User: The patch on this target is helical and mixed in character. Many acidic side chains sit beside histidines and a couple of arginines, with only a small greasy area between them. A binder has to pair with the charges, bury the greasy part and avoid setting like charges against each other. How might a small helical protein manage that? The target is the hemerythrin-like domain-containing protein from Rhodospirillaceae bacterium, and the binder is a 63-residue minibinder.
Target sequence: MDWRKEYSVGVDQFDIDHKTIFDMISRLEAASTNLSSPELQEELFETLMEYTDDHFEREEQFMREVGYAGLVEHHGLHAEVDEELHRLYRKFRDGDEGIARDVVEFLREWWFVHILQVDMAYNPTK
Starting binder sequence: QRRREEERRRREEEYRRLLGRLIEALRSEDFRAARRIEKEFRVLNPDGALAFYRRAAELLARQ

A model of the two together, with the target as the first chain:
Amino acid sequence: MDWRKEYSVGVDQFDIDHKTIFDMISRLEAASTNLSSPELQEELFETLMEYTDDHFEREEQFMREVGYAGLVEHHGLHAEVDEELHRLYRKFRDGDEGIARDVVEFLREWWFVHILQVDMAYNPTK
Amino acid sequence: QRRREEERRRREEEYRRLLGRLIEALRSEDFRAARRIEKEFRVLNPDGALAFYRRAAELLARQ
């Protein structure tokens, strides 16, 4: 999924974070498609999880700083994806096949919906 | 066995402690702390972190 200007939430750091996440998803997809080693795929998966966690923390701190009333609910959406992502990661570690593809499909849909429908709400200038 | 019952009681006590900490973090709008507490809970119960968060948020909303 390629970045588009319509995905901008009006905060440069978060636009960078979102672009980086889409790139990491594409790298995991390419590694899975090219049958790269399980070790490389695991490293890409872990890096994506760590970056996503760091991004959520930055985003939630911003929401607190601007007084966004929906912060508790938004944290709940982040907790939902965190649980599913950790579930998929455990399956990947267990050697289940097709997990990298499942993660890619899940995260692309989740991030598309989340950015366009949820993240747009927390920036008061949008 | 008694050992299994004692371990279950310890897990229940730890759950209650973490839950109280999470409720307080949410009340204070300290979501950095909330994320840390949720990660601590995931170590103890990898499949229950979302339910743990939802329970804390529900209890906070009743106050």
């Amino acid at each position: 999924m390629d970045w588009r200007k319509e995905y901008s939430v009006g905060v440069d750091q978060f636009d960078i974070d979102h672009k980086t996440i889409f790139d990491m998803i594409s790298r995991l997809e390419a590694a899975s498609t090219n049958l790269s080693s399980p070790e490389l795929q695991e490293e890409l998966f872990e890096t994506l999880m760590e970056y996503t966690d760091d991004h959520f923390e930055r985003e939630e701190q911003f929401m607190r700083e601007v007084g966004y009333a929906g912060l508790v609910e938004h944290h709940g959406l982040h907790a939902e994806v965190d649980e599913e992502l950790h579930r998929l990661y455990r399956k990947f570690r267990d050697g289940d096949e097709g997990i990298a593809r499942d993660v890619v499909e899940f995260l692309r849909e989740w991030w598309f919906v989340h950015i366009l429908q949820v993240d747009m709400a927390y920036n008061p200038t949008k | 066995q008694r050992r299994r019952e004692e371990e279950r009681r310890r897990r229940e006590e730890e759950y209650r402690r973490l839950l109280g900490r999470l409720i307080e973090a949410l009340r204070s709008e300290d979501f950095r702390a909330a994320r840390r507490i949720e990660k601590e809970f995931r170590v103890l119960n990898p499949d229950g972190a979302l339910a743990f968060y939802r329970r804390a948020a529900e209890l906070l909303a009743r106050q």

Model: Both the structures and the outcomes discussed here are computed, not measured, so experiments might show different binding effects. In the starting model, the middle helix does most of the charge work. The binder's R35 forms salt bridges with the target's D53, E60 and D82, R32 pairs with E57, and K39 pairs with D53. E38 hydrogen-bonds to H75, and F31 covers L71, V72 and H75. On the third helix, L50 lies against A79, E80 and E83, while Y53 rests on H75 and G76. This design is the first baseline.

User: Trial 1 combines E38N + R42L + L50K, two substitutions on the middle helix and one on the third. How does it do?

Model: It is predicted to bind far more weakly, so the baseline stays. E38 hydrogen-bonds to and packs against the target's H75, R42 lies on H86, and L50 covers A79, E80 and E83. None of the three new side chains can be placed reliably. One plausible factor is that N38 gives up a negative charge beside a histidine, but the trial can't separate the three effects.

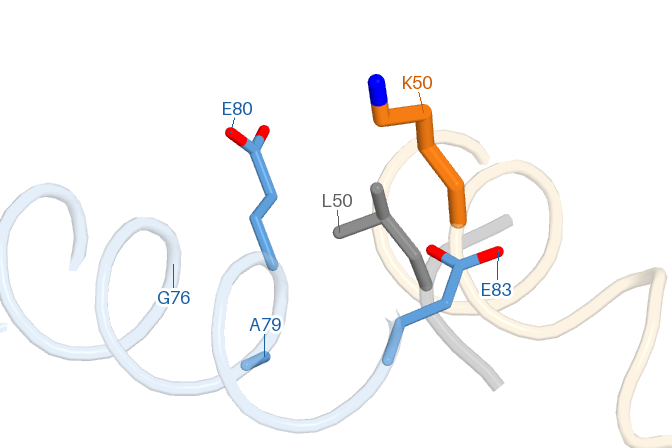
Close-up of L50K near the target's G76, A79, E80 and E83, with the old side chain in gray, the new one in orange and the target residues in blue. Dashes in these pictures mark polar contacts in a single prediction; only those that persist from model to model count as bonds in the text.

User: Trial 2 is E29K + A49V + L50V. Position 29 is in the loop before the middle helix, and the other two are on the third helix. What happens?

Model: The combination is predicted to impair binding, and the baseline is unchanged. E29 rests on the target's R64 and hydrogen-bonds to it through its backbone. A49 makes only slight contact with E83, next to the larger contact made by L50. The model gives no dependable position for the replacements. K29 would bring a positive charge towards R64, which may contribute, though the valines could matter as much.

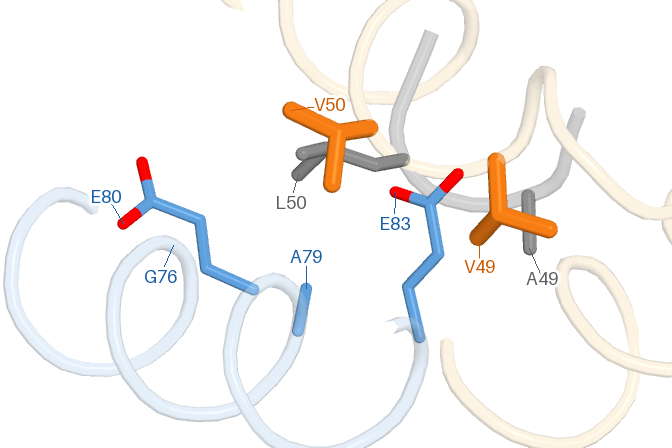
Close-up of L50V and A49V near the target's G76, A79, E80 and E83.

User: Trial 3 makes a single substitution in the middle helix, R35T. Is a short polar side chain enough there?

Model: R35T is predicted to bind worse than the baseline, which is kept. R35 bridges to three acids on the target, D53, E60 and D82, and also lies over F56 and E57. The pose of T35 is uncertain, but threonine has no charge to offer those acids, and that probably explains much of the loss.

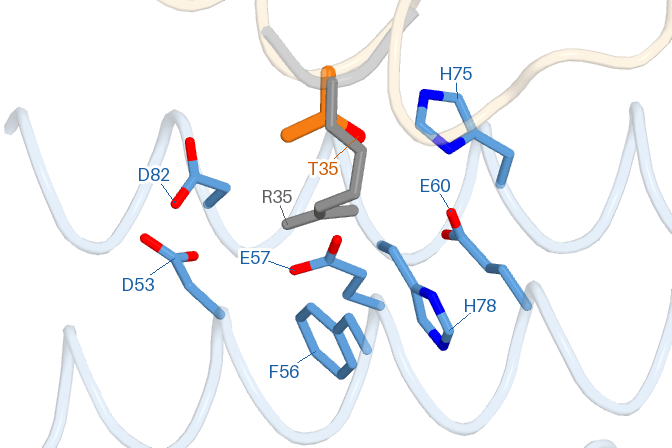
Close-up of R35T near the target's D53, F56, E57, E60, H75, H78 and D82.

User: Trial 4 puts R32D + R42K on the middle helix and G48A on the third. What is the outcome?

Model: Together they are predicted to be strongly damaging, and none is carried forward. R32 forms a salt bridge with the target's E57, R42 packs against H86, and G48 has no steady target contact. The new contacts can't be read with confidence. D32 would set a negative charge against E57, a likely source of repulsion, although the shares of R42K and G48A remain unknown.

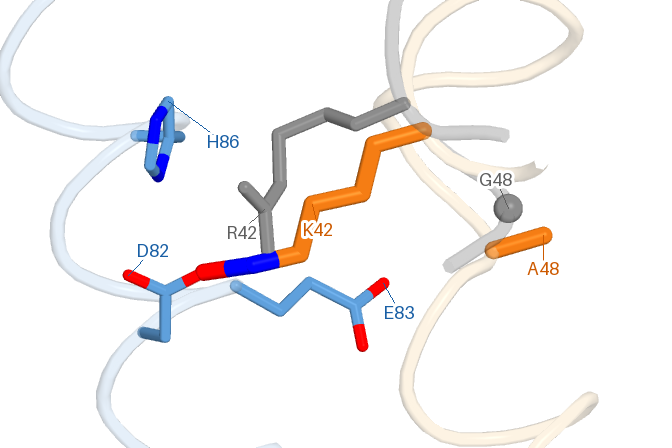
Close-up of R42K and G48A near the target's D82, E83 and H86.

User: Trial 5 is E29R + R35P + R54Q, which touches the loop, the middle helix and the third helix. Does the baseline change?

Model: No. Affinity is expected to fall sharply. The baseline's E29 contacts R64, R35 holds its three acids, and R54 has a salt bridge with E80. The variant has no trustworthy pose. P35 removes a positive charge and is also a poor fit inside a helix, so it is a reasonable suspect, but the other two substitutions can't be cleared.

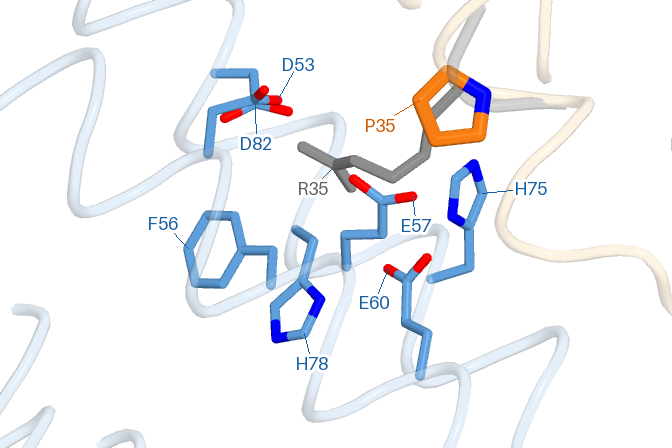
Close-up of R35P, laid onto the earlier design's pose, near the target's D53, F56, E57, E60, H75, H78 and D82.

User: Trial 6 returns to position 35 alone, with R35K. Can lysine stand in for arginine, given that the charge is kept?

Model: The swap is predicted to bind more weakly, and R35 remains in the baseline. Arginine's salt bridges with D53, E60 and D82 come with packing on F56 and E57. K35 has no clear modelled position, so its own contacts can't be compared. Since the charge is the same, the likelier shortfall is lysine's narrower end group, which can engage fewer partners at once.

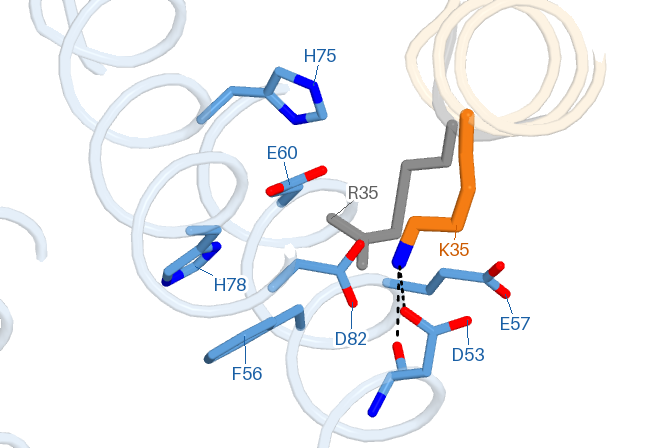
Close-up of R35K near the target's D53, F56, E57, E60, H75, H78 and D82.

User: Trial 7 is F31T, a single substitution near the start of the middle helix. What does exchanging an aromatic ring for a small polar group do?

Model: It is predicted to improve binding by a large margin, and T31 joins the baseline. F31 packs against the target's L71, V72 and H75. T31 keeps contact with L71 and H75 and adds a hydrogen bond to E60. Around it, E29 now reaches V72 and R42 gains a salt bridge with D82, while R35 loses its bridge to D82 and R32 its packing on E57. A small side chain that can satisfy a polar neighbor probably suits this mixed spot better than a bulky ring.

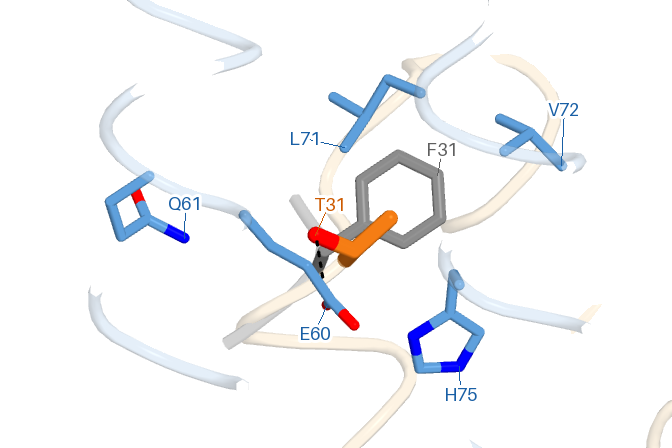
Close-up of F31T near the target's E60, Q61, L71, V72 and H75.

User: On the T31 baseline, trial 8 is R16P + A49S + L59I, with one substitution in the first helix and two in the third. How does it compare?

Model: It is predicted to bind much worse, so the T31 design stands. R16 and L59 have no steady contact with the target, and A49 only grazes E83. The variant can't be posed confidently. With so little interface involved, the trouble may lie in the binder's own fold, where a proline in the first helix could be disruptive. The trial doesn't test that separately.

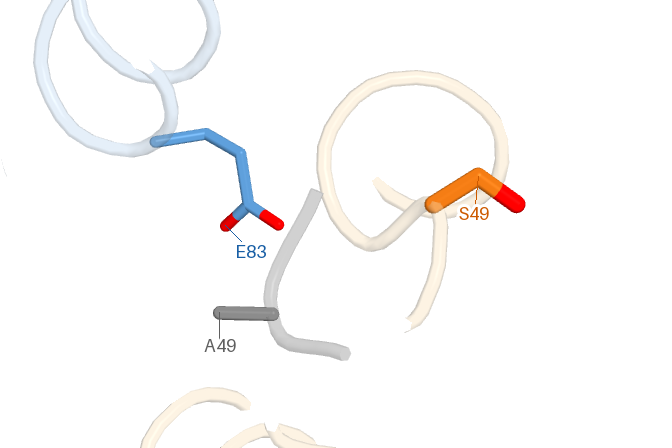
Close-up of A49S, laid onto the earlier design's pose, near the target's E83.

User: Trial 9 is E6A + A49S + L50A. Position 6 is on the first helix, and the others are neighbors on the third. Does trimming L50 matter?

Model: The set is predicted to reduce affinity, and the baseline doesn't move. L50 covers the target's A79, E80 and E83. A50 keeps the two glutamates, adds a backbone hydrogen bond to E83 and loses A79. S49 touches E83 as lightly as A49 did, position 6 has no steady contact before or after, and P46 gains packing on R90. Less greasy cover over A79 could cost something, but the contacts don't settle which substitution is responsible.

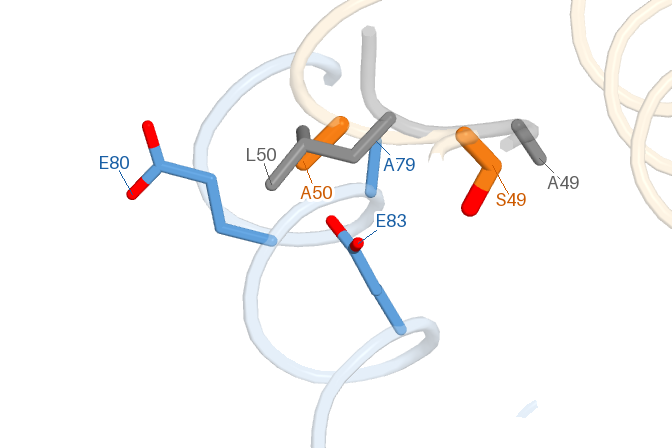
Close-up of L50A and A49S near the target's A79, E80 and E83.

User: Trial 10 is L26A on the first helix with R32M + A34V on the middle one. What is predicted?

Model: A large loss of affinity is expected, so all three are dropped. L26 packs on the target's V72, R32 has a salt bridge with E57 and lies on Q61, and A34 just brushes H75. The replacements have no reliable placement. M32 can't pair with E57, and A26 offers less greasy surface to V72. Either could hurt, and the trial doesn't say which does.

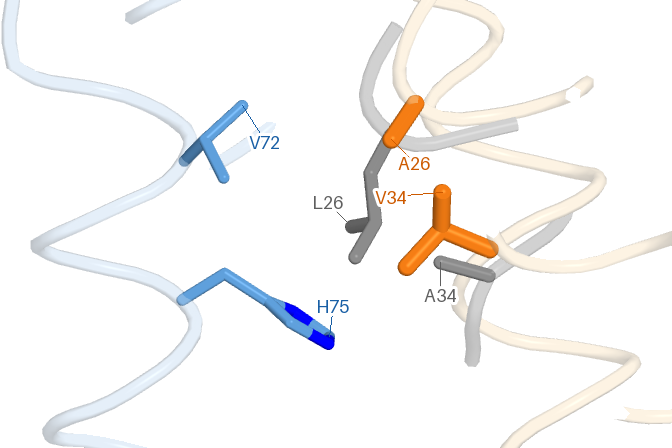
Close-up of L26A and A34V, laid onto the earlier design's pose, near the target's V72 and H75.

User: Trial 11 is R35K + R42K on the middle helix and Y53M on the third. Two charges are conserved and one aromatic ring goes. Does that hold up?

Model: It is predicted to bind worse, and the baseline is retained. K35 pairs with D53 and E57, whereas R35 pairs with D53 and E60 and also packs on F56, E57 and H75. K42 keeps the salt bridges to D82 and E83 but loses the packing on H86. M53 shifts to A79 and E83, giving up Y53's contacts with V72, H75 and G76, and D47 loses its bridge to R90. Keeping the charge without arginine's broad, flat contact seems insufficient, though Y53M may share the blame.

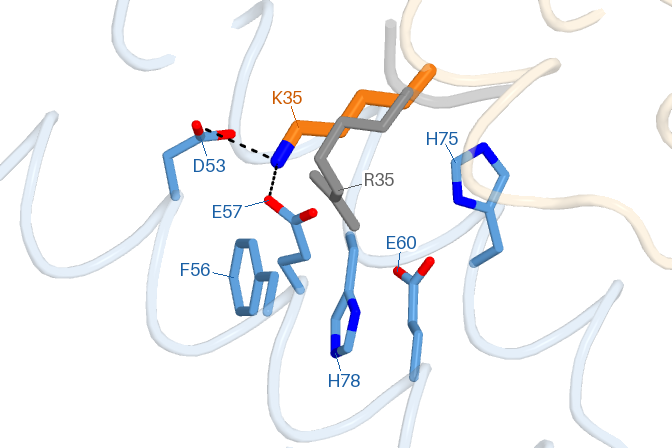
Close-up of R35K near the target's D53, F56, E57, E60, H75 and H78.

User: Trial 12 is T31R + R32A + R42L, all on the middle helix. What does it do?

Model: This trio is predicted to be severely damaging, and the baseline keeps T31, R32 and R42. T31 hydrogen-bonds to E60, R32 pairs with E57, and R42 pairs with D82 and E83 while resting on H86. The new side chains can't be located with confidence. A32 and L42 both remove positive charges that face acids, the most likely weakness, while the effect of R31 can't be isolated.

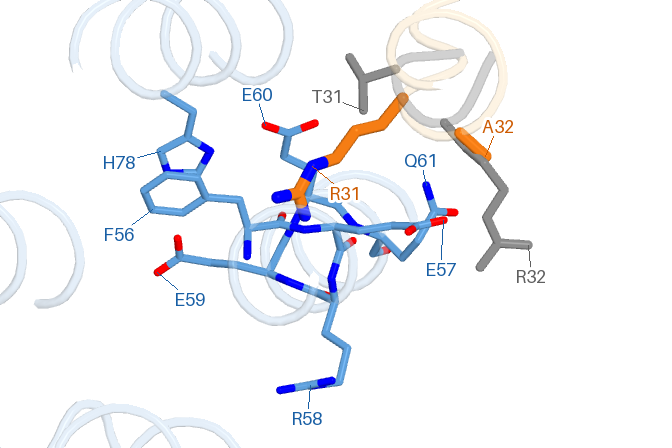
Close-up of T31R and R32A, laid onto the earlier design's pose, near the target's F56, E57, R58, E59, E60, Q61 and H78.

User: Trial 13 changes only E38, to valine. How much does that acid matter?

Model: E38V is predicted to impair binding, so E38 stays. Glutamate hydrogen-bonds to H75 and packs against it. V38 loses both contacts and makes only a passing one with E83. T31 gains a hydrogen bond to R64 and P46 packs on R90, but these don't appear to compensate. Valine has no polar group to offer the histidine, which fits the result.

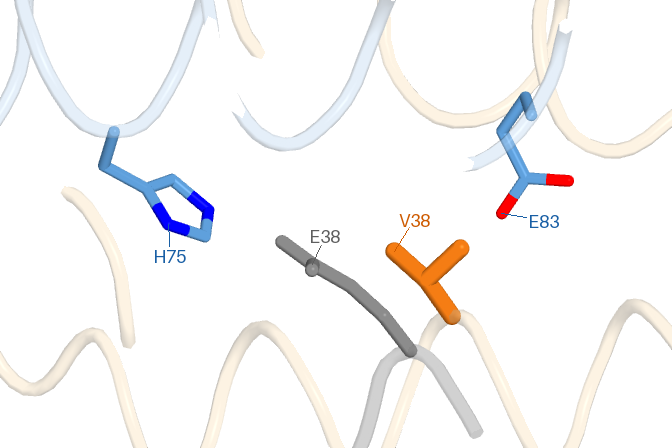
Close-up of E38V near the target's H75 and E83.

User: Trial 14 is Y15R + N45D + L50A, spread over the first helix, a loop and the third helix. Where does it land?

Model: It is predicted to bind better than the baseline, and all three substitutions are carried forward. The contacts don't explain why. Positions 15 and 45 have no steady target contact before or after. A50 only grazes E83, where L50 covers A79, E80 and E83, and D47 loses its salt bridge with R90. The benefit might come from the binder itself, for instance from less exposed greasy surface, but that is a guess, and no single substitution earns the credit.

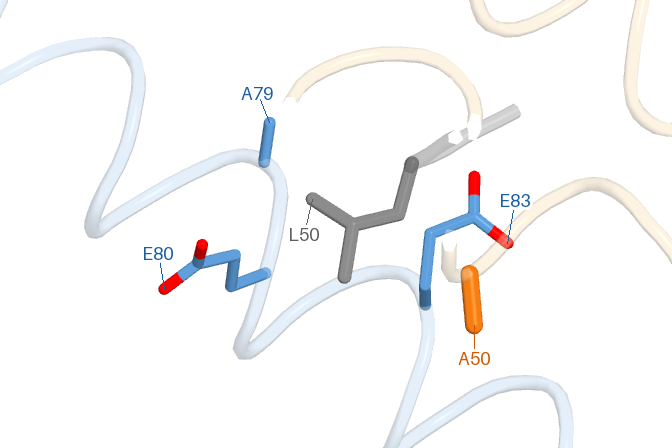
Close-up of L50A near the target's A79, E80 and E83.

User: From that baseline, trial 15 is L22E on the first helix and A49S + Y53F on the third. What changes?

Model: The combination is predicted to be advantageous, and it becomes the baseline. S49 hydrogen-bonds to E83, which A49 barely meets. F53 gives up Y53's hydrogen bond to the backbone of V72 and its contact with A79, but packs on V72, H75 and G76. Position 22 has no steady target contact either way, and A34 loses its packing on H75. The new polar contact at E83 may help, though the gain belongs to the set as a whole.

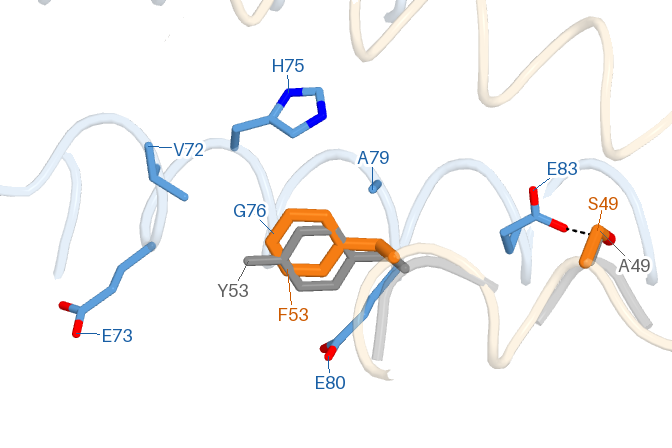
Close-up of Y53F and A49S near the target's V72, E73, H75, G76, A79, E80 and E83.

User: Trial 16 is E6A + R16P on the first helix and F53Y on the third, which brings the tyrosine back. Is its hydroxyl worth having?

Model: The trial is predicted to bind more weakly, so F53 remains. Y53 does recover the hydrogen bond to the backbone of V72 and still packs on H75 and G76, but it loses F53's packing on V72. Positions 6 and 16 have no steady contact in either design. P16 may strain the first helix, so the result can't be pinned on the hydroxyl.

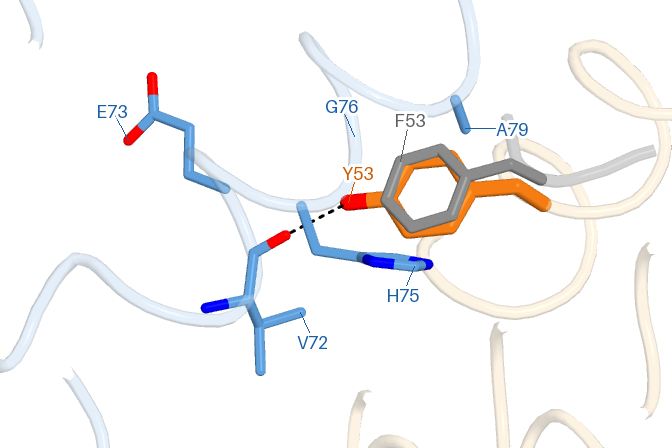
Close-up of F53Y near the target's V72, E73, H75, G76 and A79.

User: Trial 17 is E38D alone, which keeps the negative charge on a shorter side chain. Is that close enough?

Model: It is predicted to bind worse, and the baseline keeps E38. D38 retains the hydrogen bond to H75 but loses the packing. Elsewhere, R35 gains a bridge to D82 and R32 packs on Q61, while R42 loses its bridge to D82, S49 its hydrogen bond to E83, and E29 its backbone hydrogen bond to R64. Aspartate's shorter reach probably makes it a poorer partner for the histidine.

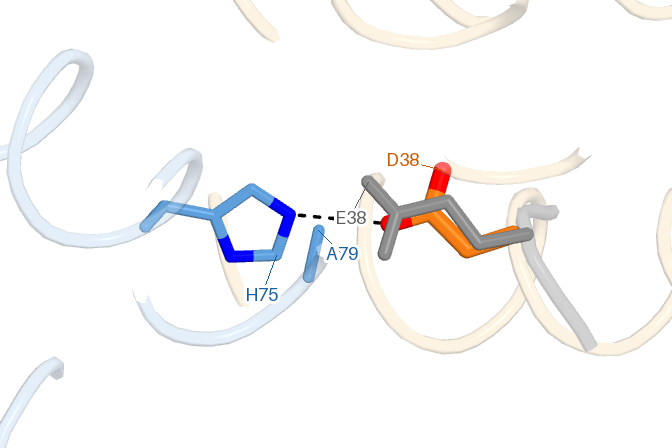
Close-up of E38D near the target's H75 and A79.

User: Which design is best overall, and how far has it come?

Model: The best is the baseline set by trial 15. It carries Y15R + L22E + F31T + N45D + A49S + L50A + Y53F and is predicted to bind far better than the starting design.
Final binder sequence: QRRREEERRRREEERRRLLGREIEALRSEDTRAARRIEKEFRVLDPDGSAAFFRRAAELLARQ

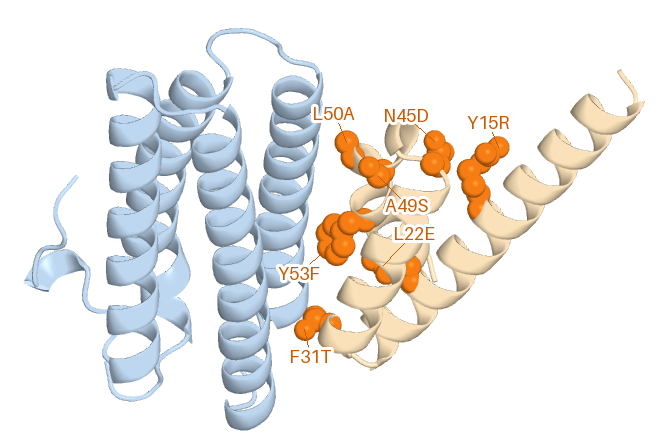
The whole final complex, with the target in pale blue, the binder in pale orange, and the side chains that differ from the start as orange spheres.

User: So what does this target want from a binder?

Model: The predictions favor a middle helix rich in well-placed positive charge. Position 35 has the clearest case for arginine, facing D53 and E60, because threonine and lysine each do worse there on their own. Arginine also looks right at 32, opposite E57, and at 42, by D82, E83 and H86, but every replacement at those two sites is tested alongside others. K39 pairs with D53 and is never varied.

Position 38 wants glutamate for H75: valine loses the contact, and aspartate keeps only part of it. Position 31 favors small, polar threonine over phenylalanine, the clearest single gain.

On the third helix, an aromatic residue at 53 suits V72, H75 and G76, with phenylalanine only tentatively ahead of tyrosine. Serine at 49 and alanine at 50 belong to the best design, yet both also appear in weaker combinations, so their value seems to depend on context.

As for what to avoid, the predictions advise against removing the positive charges that face the acids, or putting a negative one opposite E57. More cautiously, they also advise against adding positive charge at 29 near R64, or proline at 16 or 35, since those changes are only tested in combinations.